Researcher: The target is a YbaK/aminoacyl-tRNA synthetase-associated domain-containing protein from Paenibacillaceae.

Target sequence: MDHLRAKLDAQGADYAIIRHEKPIRSAREGAAFFGIEPGQTAPTLIGVTTEGCFALIVPGDCGPIDWDLLKPVLGAETVQMASPAEAETATGSRVGDISLIQAGLPVVLHRGLFRYEAVYGGTGVSGSTLRIRPEDLERAVKVAGYLE

Starting minibinder: MSREELVEKMKELAIELVKKRVGRVSEEDVERAFAYAEEYQFSEEDVIEIVKNDDASENQLKQALYALGADGDADEEFFKEAFKELRKILKEQ

Predicted starting complex, target first:
Amino acid sequence: MDHLRAKLDAQGADYAIIRHEKPIRSAREGAAFFGIEPGQTAPTLIGVTTEGCFALIVPGDCGPIDWDLLKPVLGAETVQMASPAEAETATGSRVGDISLIQAGLPVVLHRGLFRYEAVYGGTGVSGSTLRIRPEDLERAVKVAGYLE
Amino acid sequence: MSREELVEKMKELAIELVKKRVGRVSEEDVERAFAYAEEYQFSEEDVIEIVKNDDASENQLKQALYALGADGDADEEFFKEAFKELRKILKEQ
Repeated sequence: MDHLRAKLDAQGADYAIIRHEKPIRSAREGAAFFGIEPGQTAPTLIGVTTEGCFALIVPGDCGPIDWDLLKPVLGAETVQMASPAEAETATGSRVGDISLIQAGLPVVLHRGLFRYEAVYGGTGVSGSTLRIRPEDLERAVKVAGYLE
Repeated sequence: MSREELVEKMKELAIELVKKRVGRVSEEDVERAFAYAEEYQFSEEDVIEIVKNDDASENQLKQALYALGADGDADEEFFKEAFKELRKILKEQ
């Protein structure tokens, strides 16, 4: 958590870390809790290529991902959705808590995130949520590409 | 049968199939799969549409199975068998 704040402060990011006693289990619950659109919830998904893992950040209203669309984005012959266990191993975080701010993984951003002035996602720690401007999120991660 | 009842039957079957494949499925494994699928905002309609699709990709099958609570490192053989059984539930409609 301290590293997350230090990084975002150094960038002058427009963000907040919001503590909540009860884990938020869905985009619907998160949207209701924060008074936001479901698309402003921003889960971090993990994918696997022969070169390693990557993160894909999507709006919470995007539906099923066509993972084949990530092949040209990443220059990869194969792209597989990570299992829950693989995602936890790759990030060191529990599913549902995976941080928007990935330090060690390349990140693909879904363009739908930029519809909003703020998106809400994980911090790596249960019981907290990162609210951040999409443009500040983009600056904070190693962007490997974008998904439409 | 309502869509909710249909998906509940699919969840029960999918978890049973994983249990048969890997021998044991903890409540934690199931909850983790559900939590993962909630990240995708995966609707009951999305699950049904993927199960119906004979040409669904391995990644689509994975998404549907995780939404059904079927967490496990499964191979292509498991995906084929699991969806064959899930489609039987749809044909009973």

Modeller: However plausible they seem, the structures and binding effects here are all predictions, not measurements.

Researcher: The first variant combines Q41P and N59D. Binder Gln41, in a loop, touches target Ala27 and Gly60. Binder Asn59, on helix 4, rests against target Trp67 and Gln80 and hydrogen-bonds to the backbone of Val79 and Met81. What happens?

Modeller: Predicted affinity decreases sharply, so the starting design stays. The binder cannot be placed reliably, leaving no new contacts to interpret. Proline restricts the backbone and aspartate lacks asparagine's side-chain hydrogen-bond donor, so either could be responsible.

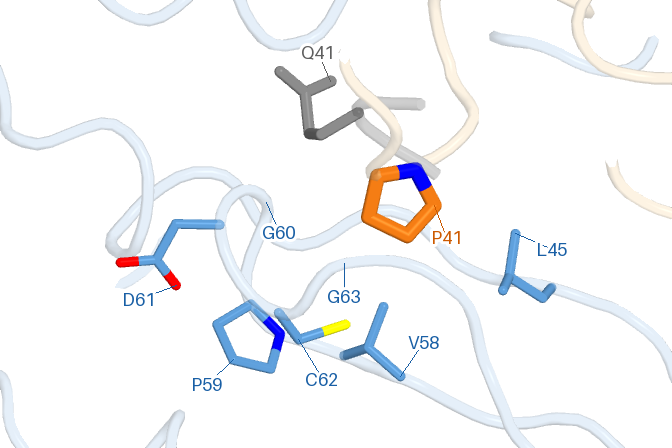
Q41P near target Leu45 and Val58 to Gly63, with the old side chain gray, the new one orange and target residues blue. Each close-up shows one of several predicted models, with close polar atoms joined by dashes; only those that persist from model to model count as bonds in the text.

Researcher: What about R32A? On helix 2, binder Arg32 lies against target Pro84, Ala85 and Val95 and forms a salt bridge with Glu88.

Modeller: Predicted affinity decreases, and arginine is kept. Alanine only grazes target Pro84. Although binder Tyr40 picks up target Trp67, that probably cannot replace the charge pairing and the packing of arginine's long stem.

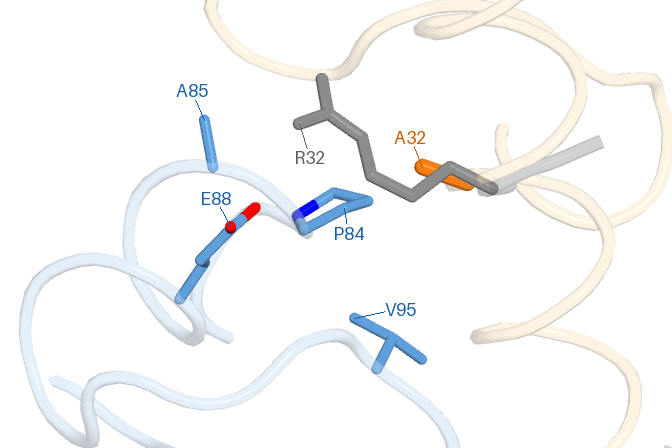
R32A with target Pro84, Ala85, Glu88 and Val95.

Researcher: Y40F removes the hydroxyl from binder Tyr40, which sits on helix 2 against target Leu45 and Met81.

Modeller: Predicted affinity is essentially unchanged, and the mutation is not adopted. Phenylalanine keeps target Met81 but not Leu45. Binder Glu39 and Gln41 gain contacts, while binder Lys62 loses its hydrogen bond to the target backbone. The hydroxyl seems to offer little overall.

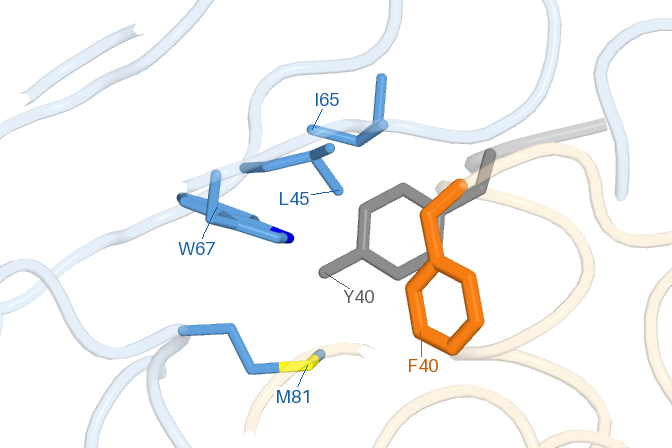
Y40F among target Leu45, Ile65, Trp67 and Met81.

Researcher: And N59Y, replacing the binder asparagine that bonds to the backbone of target Val79 and Met81?

Modeller: It is set aside because predicted affinity decreases. Tyrosine lies along target Asp66, Trp67 and Asp68, hydrogen-bonding to Asp66. The original backbone bonds disappear, as do hydrogen bonds from binder Lys62 and Gln63. The bulky ring probably disturbs how helix 4 meets the target.

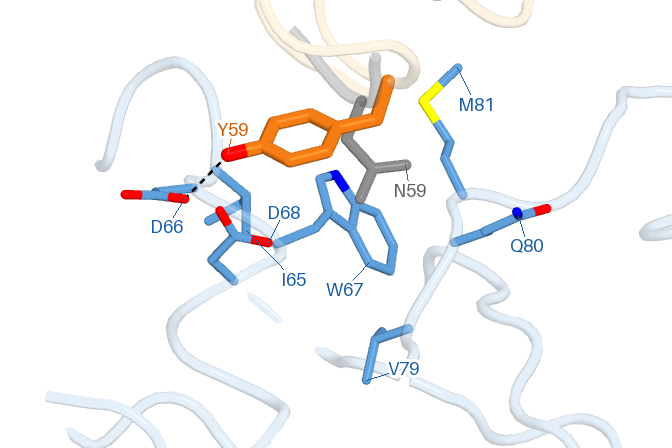
N59Y with target Ile65 to Asp68 and Val79 to Met81.

Researcher: Y40A removes the whole binder ring that contacts target Leu45 and Met81. How does that fare?

Modeller: Predicted affinity increases, making this the best design so far. Alanine still reaches target Leu45. Binder Tyr36 and Gln41 gain hydrogen bonds to the backbone of target Ile46 and Pro59, respectively, and binder Glu39 meets target Gly96. Since phenylalanine makes little difference, shedding the ring may be what lets neighbouring residues settle.

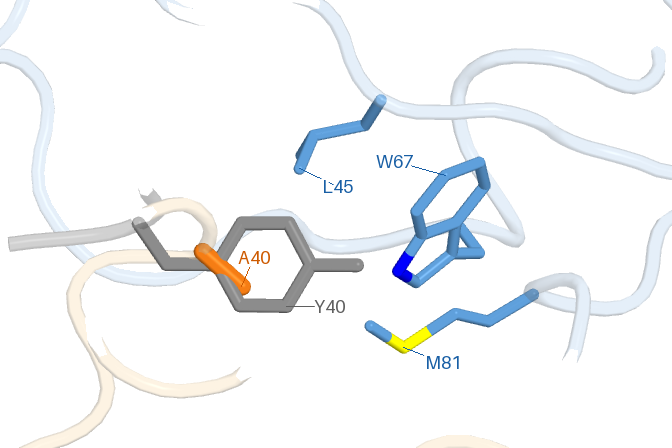
Y40A beside target Leu45, Trp67 and Met81.

Researcher: On that background come E39Q and Q41P. Binder Glu39, on helix 2, touches target Pro43 and Gly96. Binder Gln41 now hydrogen-bonds to the backbone of target Pro59, Cys62 and Gly63.

Modeller: There is a large decrease in predicted affinity, and both are dropped. Binder Gln39 retains only target Gly96. Proline contacts target Val58, Gly60, Cys62 and Ile65 and makes a backbone bond with Gly63, but its side chain cannot hydrogen-bond. Binder Tyr36 also loses its bond to target Ile46, and binder Ala40 leaves target Leu45. Proline is a suspect, though it is not tested alone.

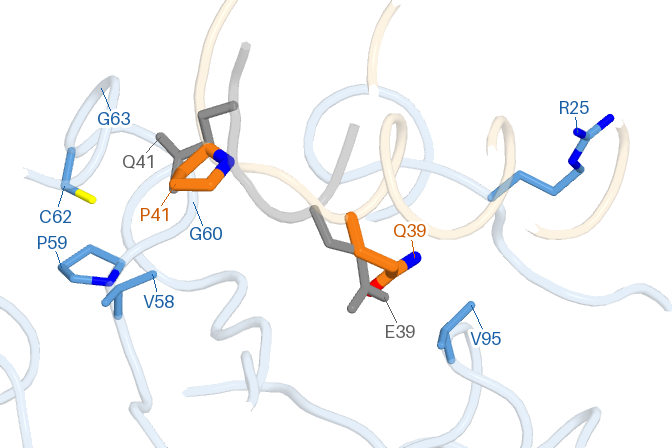
Q41P and E39Q near target Arg25, Val58, Pro59, Gly60, Cys62, Gly63 and Val95.

Researcher: What does Y36W do? On helix 2, binder Tyr36 touches target Met81, Ser83, Pro84, Ala87 and Val95 and bonds to the backbone of Ile46 and Ala82.

Modeller: With tryptophan, predicted affinity increases, so Y36W joins Y40A. It keeps the bond to target Ala82, trades the Ile46 bond for packing, and adds Leu45 and Ile98 while still touching Met81, Pro84, Ala87 and Val95. The larger ring probably fills this hydrophobic pocket more completely.

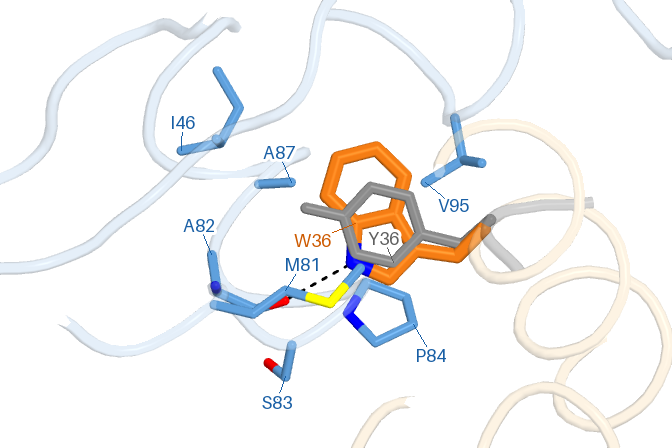
Y36W with target Ile46, Met81 to Pro84, Ala87 and Val95.

Researcher: Consider R32Y with Q41R. These replace the binder's salt-bridge partner for target Glu88 and its glutamine bonded to target Pro59, Cys62 and Gly63.

Modeller: Predicted affinity decreases steeply, and neither is retained. Tyrosine touches target Pro84, Arg94 and Val95 and hydrogen-bonds to Glu88 and the Val95 backbone, but cannot pair charges. Arginine bonds to the backbone of target Gly60 in place of glutamine's partners. Binder Glu39 and Ala40 also lose contacts. Either mutation could account for the damage.

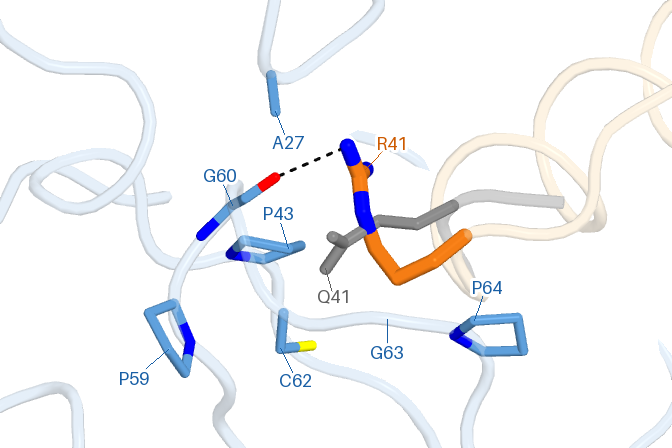
Q41R near target Ala27, Pro43, Pro59, Gly60 and Cys62 to Pro64.

Researcher: Q41E alone keeps the shape of that binder glutamine, which bonds to the target loop around Gly60. What is the result?

Modeller: A decrease in predicted affinity, so glutamine stays. Glutamate still touches target Gly60 and Gly63, but the backbone hydrogen bonds vanish. Glutamine can donate to backbone carbonyls and charged glutamate cannot, which likely outweighs a new bond between binder Gln63 and target Trp67.

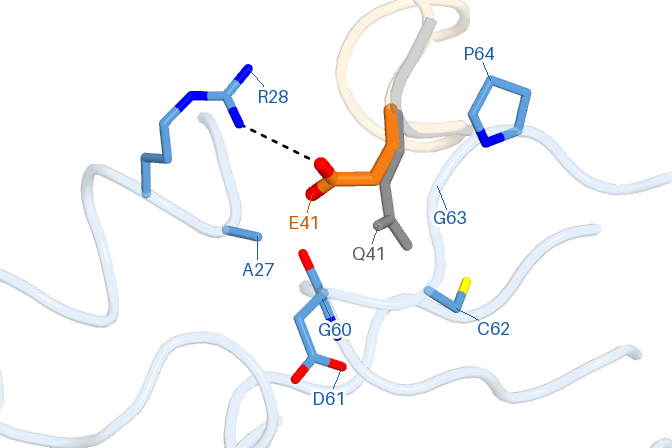
Q41E with target Ala27, Arg28 and Gly60 to Pro64.

Researcher: Next are I50V, in binder helix 3, and A74L, in a binder loop. Neither original residue has a persistent contact with the target.

Modeller: Together they increase predicted affinity, and both enter the best design so far. The new side chains make no lasting target contact either. Binder Gln63 gains a hydrogen bond to target Trp67, but that also appears in variants that fare worse, so the contacts do not explain the gain. An effect on the binder's own packing is possible, with neither mutation singled out.

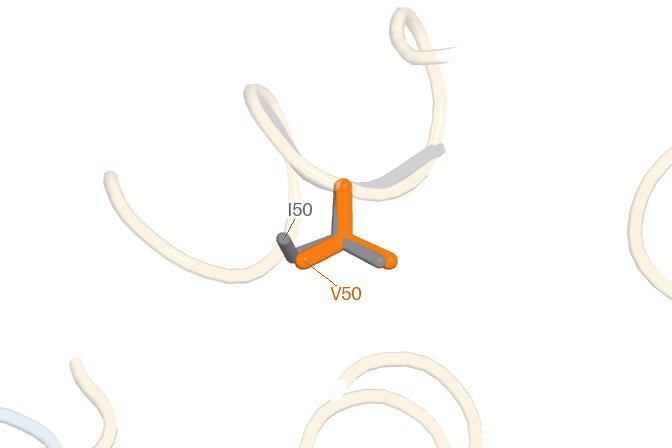
I50V in the binder, with no target residue near enough to draw.

Researcher: W36Y restores tyrosine where the binder's tryptophan contacts the pocket containing target Leu45, Ile46 and Ile98. How does it compare?

Modeller: Predicted affinity decreases, so tryptophan remains. Tyrosine recovers the backbone bond to target Ile46 but gives up Leu45 and Ile98, and binder Gln63 loses its bond to target Trp67. This again suggests that filling the pocket is worth more than the hydroxyl.

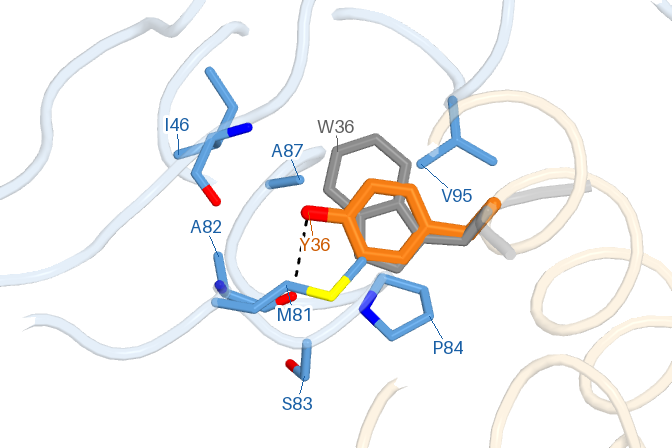
W36Y among target Ile46, Met81 to Pro84, Ala87 and Val95.

Researcher: On helix 4, binder Gln63 bonds to target Trp67 and leans on Met81. What follows from Q63S?

Modeller: Predicted affinity holds about level, and the best design so far stands. Serine loses the bond and only brushes target Met81, suggesting that glutamine's contacts here contribute little.

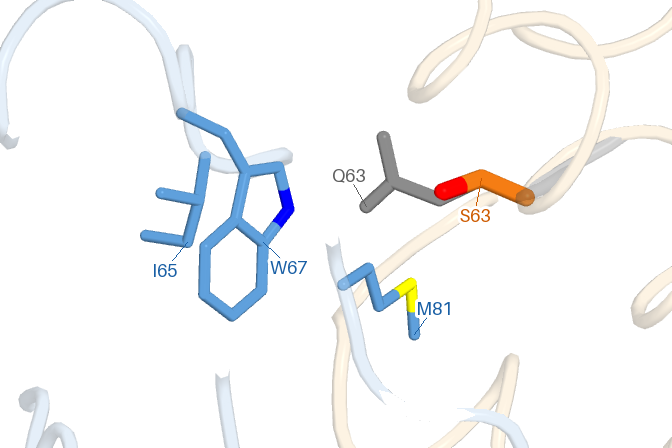
Q63S beside target Ile65, Trp67 and Met81.

Researcher: N59Q and Y66E both alter helix 4. Binder Asn59 bonds to the backbone of target Val79 and Met81, while binder Tyr66 covers target Met81 and Pro84.

Modeller: This pair decreases predicted affinity and is discarded. Glutamine keeps target Trp67, Gln80 and the Met81 bond but loses the Val79 bond. Glutamate touches only target Pro84, and binder Lys62 and Gln63 lose bonds to target Gln80 and Trp67. An overlong amide or a charge beside a nonpolar surface could be at fault, but their effects cannot be separated.

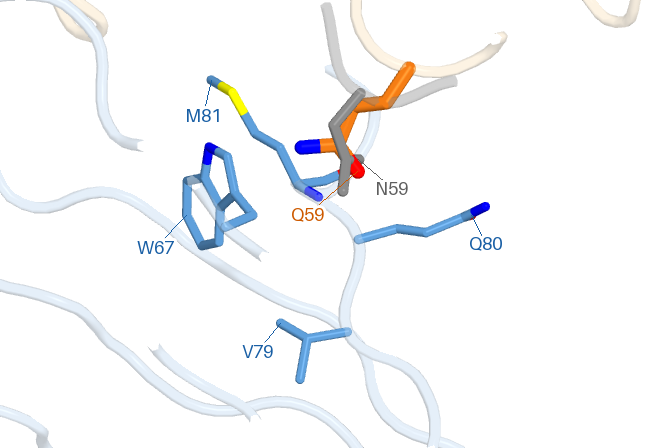
N59Q with target Trp67, Val79, Gln80 and Met81.

Researcher: How about E39D, shortening the binder glutamate that rests on target Pro43?

Modeller: Predicted affinity hardly moves, so glutamate is retained. Aspartate still reaches target Pro43. Binder Glu38 gains a hydrogen bond to target Ser26, while binder Arg32 loses touch with target Ala85. Either length of acid seems acceptable.

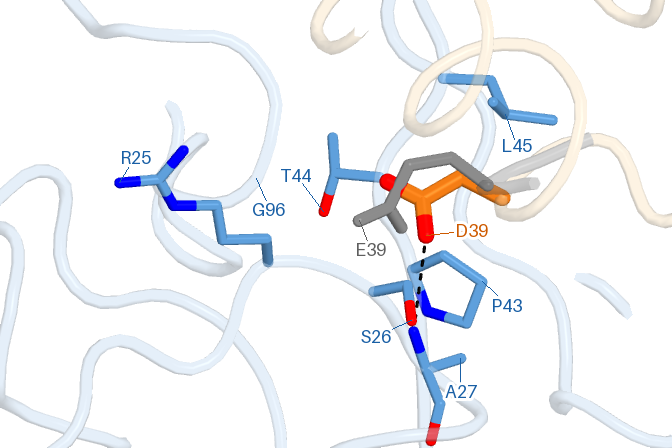
E39D near target Arg25 to Ala27, Pro43 to Leu45 and Gly96.

Researcher: A33L enlarges binder Ala33, a helix 2 residue that just grazes target Pro84.

Modeller: Here predicted affinity decreases, and alanine stays. Leucine makes fuller contact with target Pro84, but binder Asp71 loses that same proline and binder Arg32 loses target Ala85. The added bulk may displace neighbours that already fit.

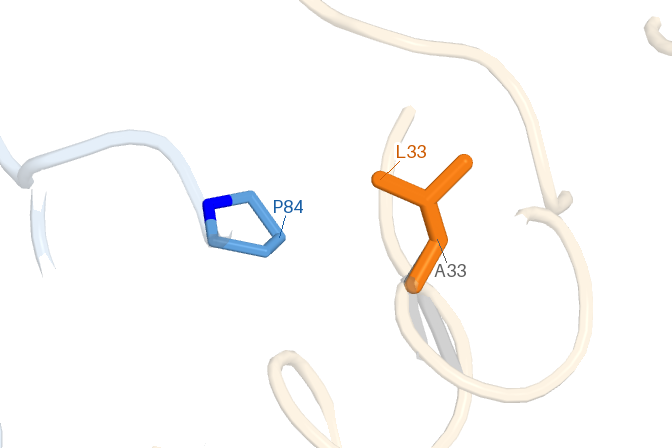
A33L next to target Pro84.

Researcher: What about E38S with D46A? Binder Glu38, on helix 2, lies against target Ser26, and binder Asp46, on helix 3, scarcely reaches target Pro64.

Modeller: There is no appreciable change in predicted affinity, and the pair is not carried forward. Serine only skims target Arg25 and Ser26, and alanine stays at the fringe of target Pro64. Both acids appear peripheral.

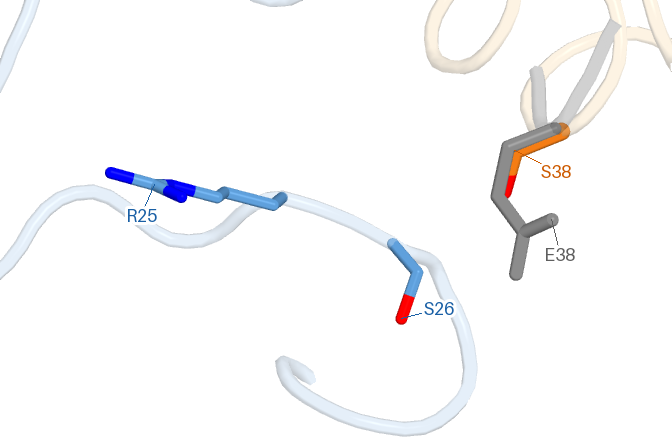
E38S with target Arg25 and Ser26.

Researcher: And E38Q, which neutralizes the binder side chain touching target Ser26?

Modeller: Predicted affinity stays about the same, leaving glutamate in place. Glutamine keeps the contact with target Ser26, so the charge appears unnecessary.

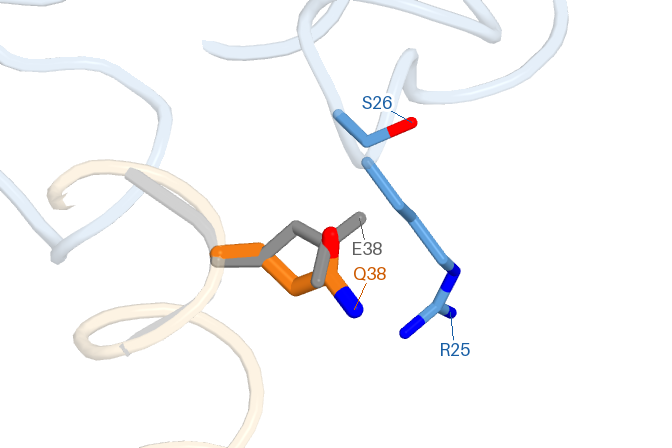
E38Q beside target Arg25 and Ser26.

Researcher: Which design is best overall?

Modeller: The one carrying Y36W, Y40A, I50V and A74L. Its predicted affinity is far above that of the starting design, and its interface is modelled with confidence.

Final sequence: MSREELVEKMKELAIELVKKRVGRVSEEDVERAFAWAEEAQFSEEDVIEVVKNDDASENQLKQALYALGADGDLDEEFFKEAFKELRKILKEQ

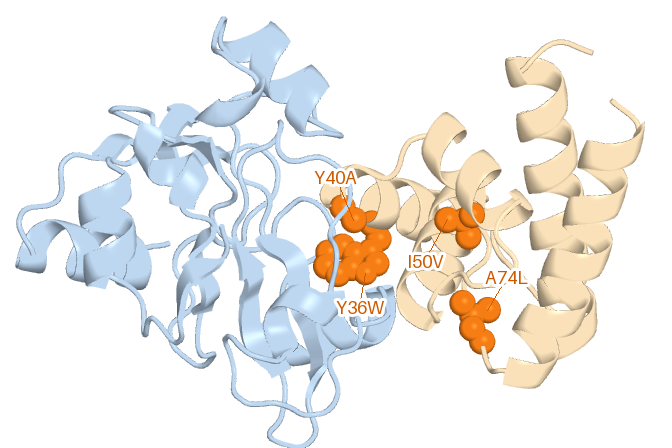
The final complex, with the target pale blue, the binder pale orange and side chains that differ from the start as orange spheres.

Researcher: What does this target want from a binder?

Modeller: On binder helix 2, the predictions favor tryptophan at 36 to fill the hydrophobic pocket around target Leu45, Ile46 and Ile98, a small alanine at 40, and arginine at 32 to pair with target Glu88. They also favor amides that bond to the target backbone: binder Gln41 for target Pro59, Cys62 and Gly63, and binder Asn59 for target Val79 and Met81. Binder Val50 and Leu74 help as a pair for unclear reasons, while positions 38, 39, 46 and 63 tolerate the mutations tried.

In the binder, the predictions argue against bulk at 33 or 59, an aromatic ring at 40, trimming Arg32, and replacing the amide at 41 with a side chain that cannot make the same backbone hydrogen bonds.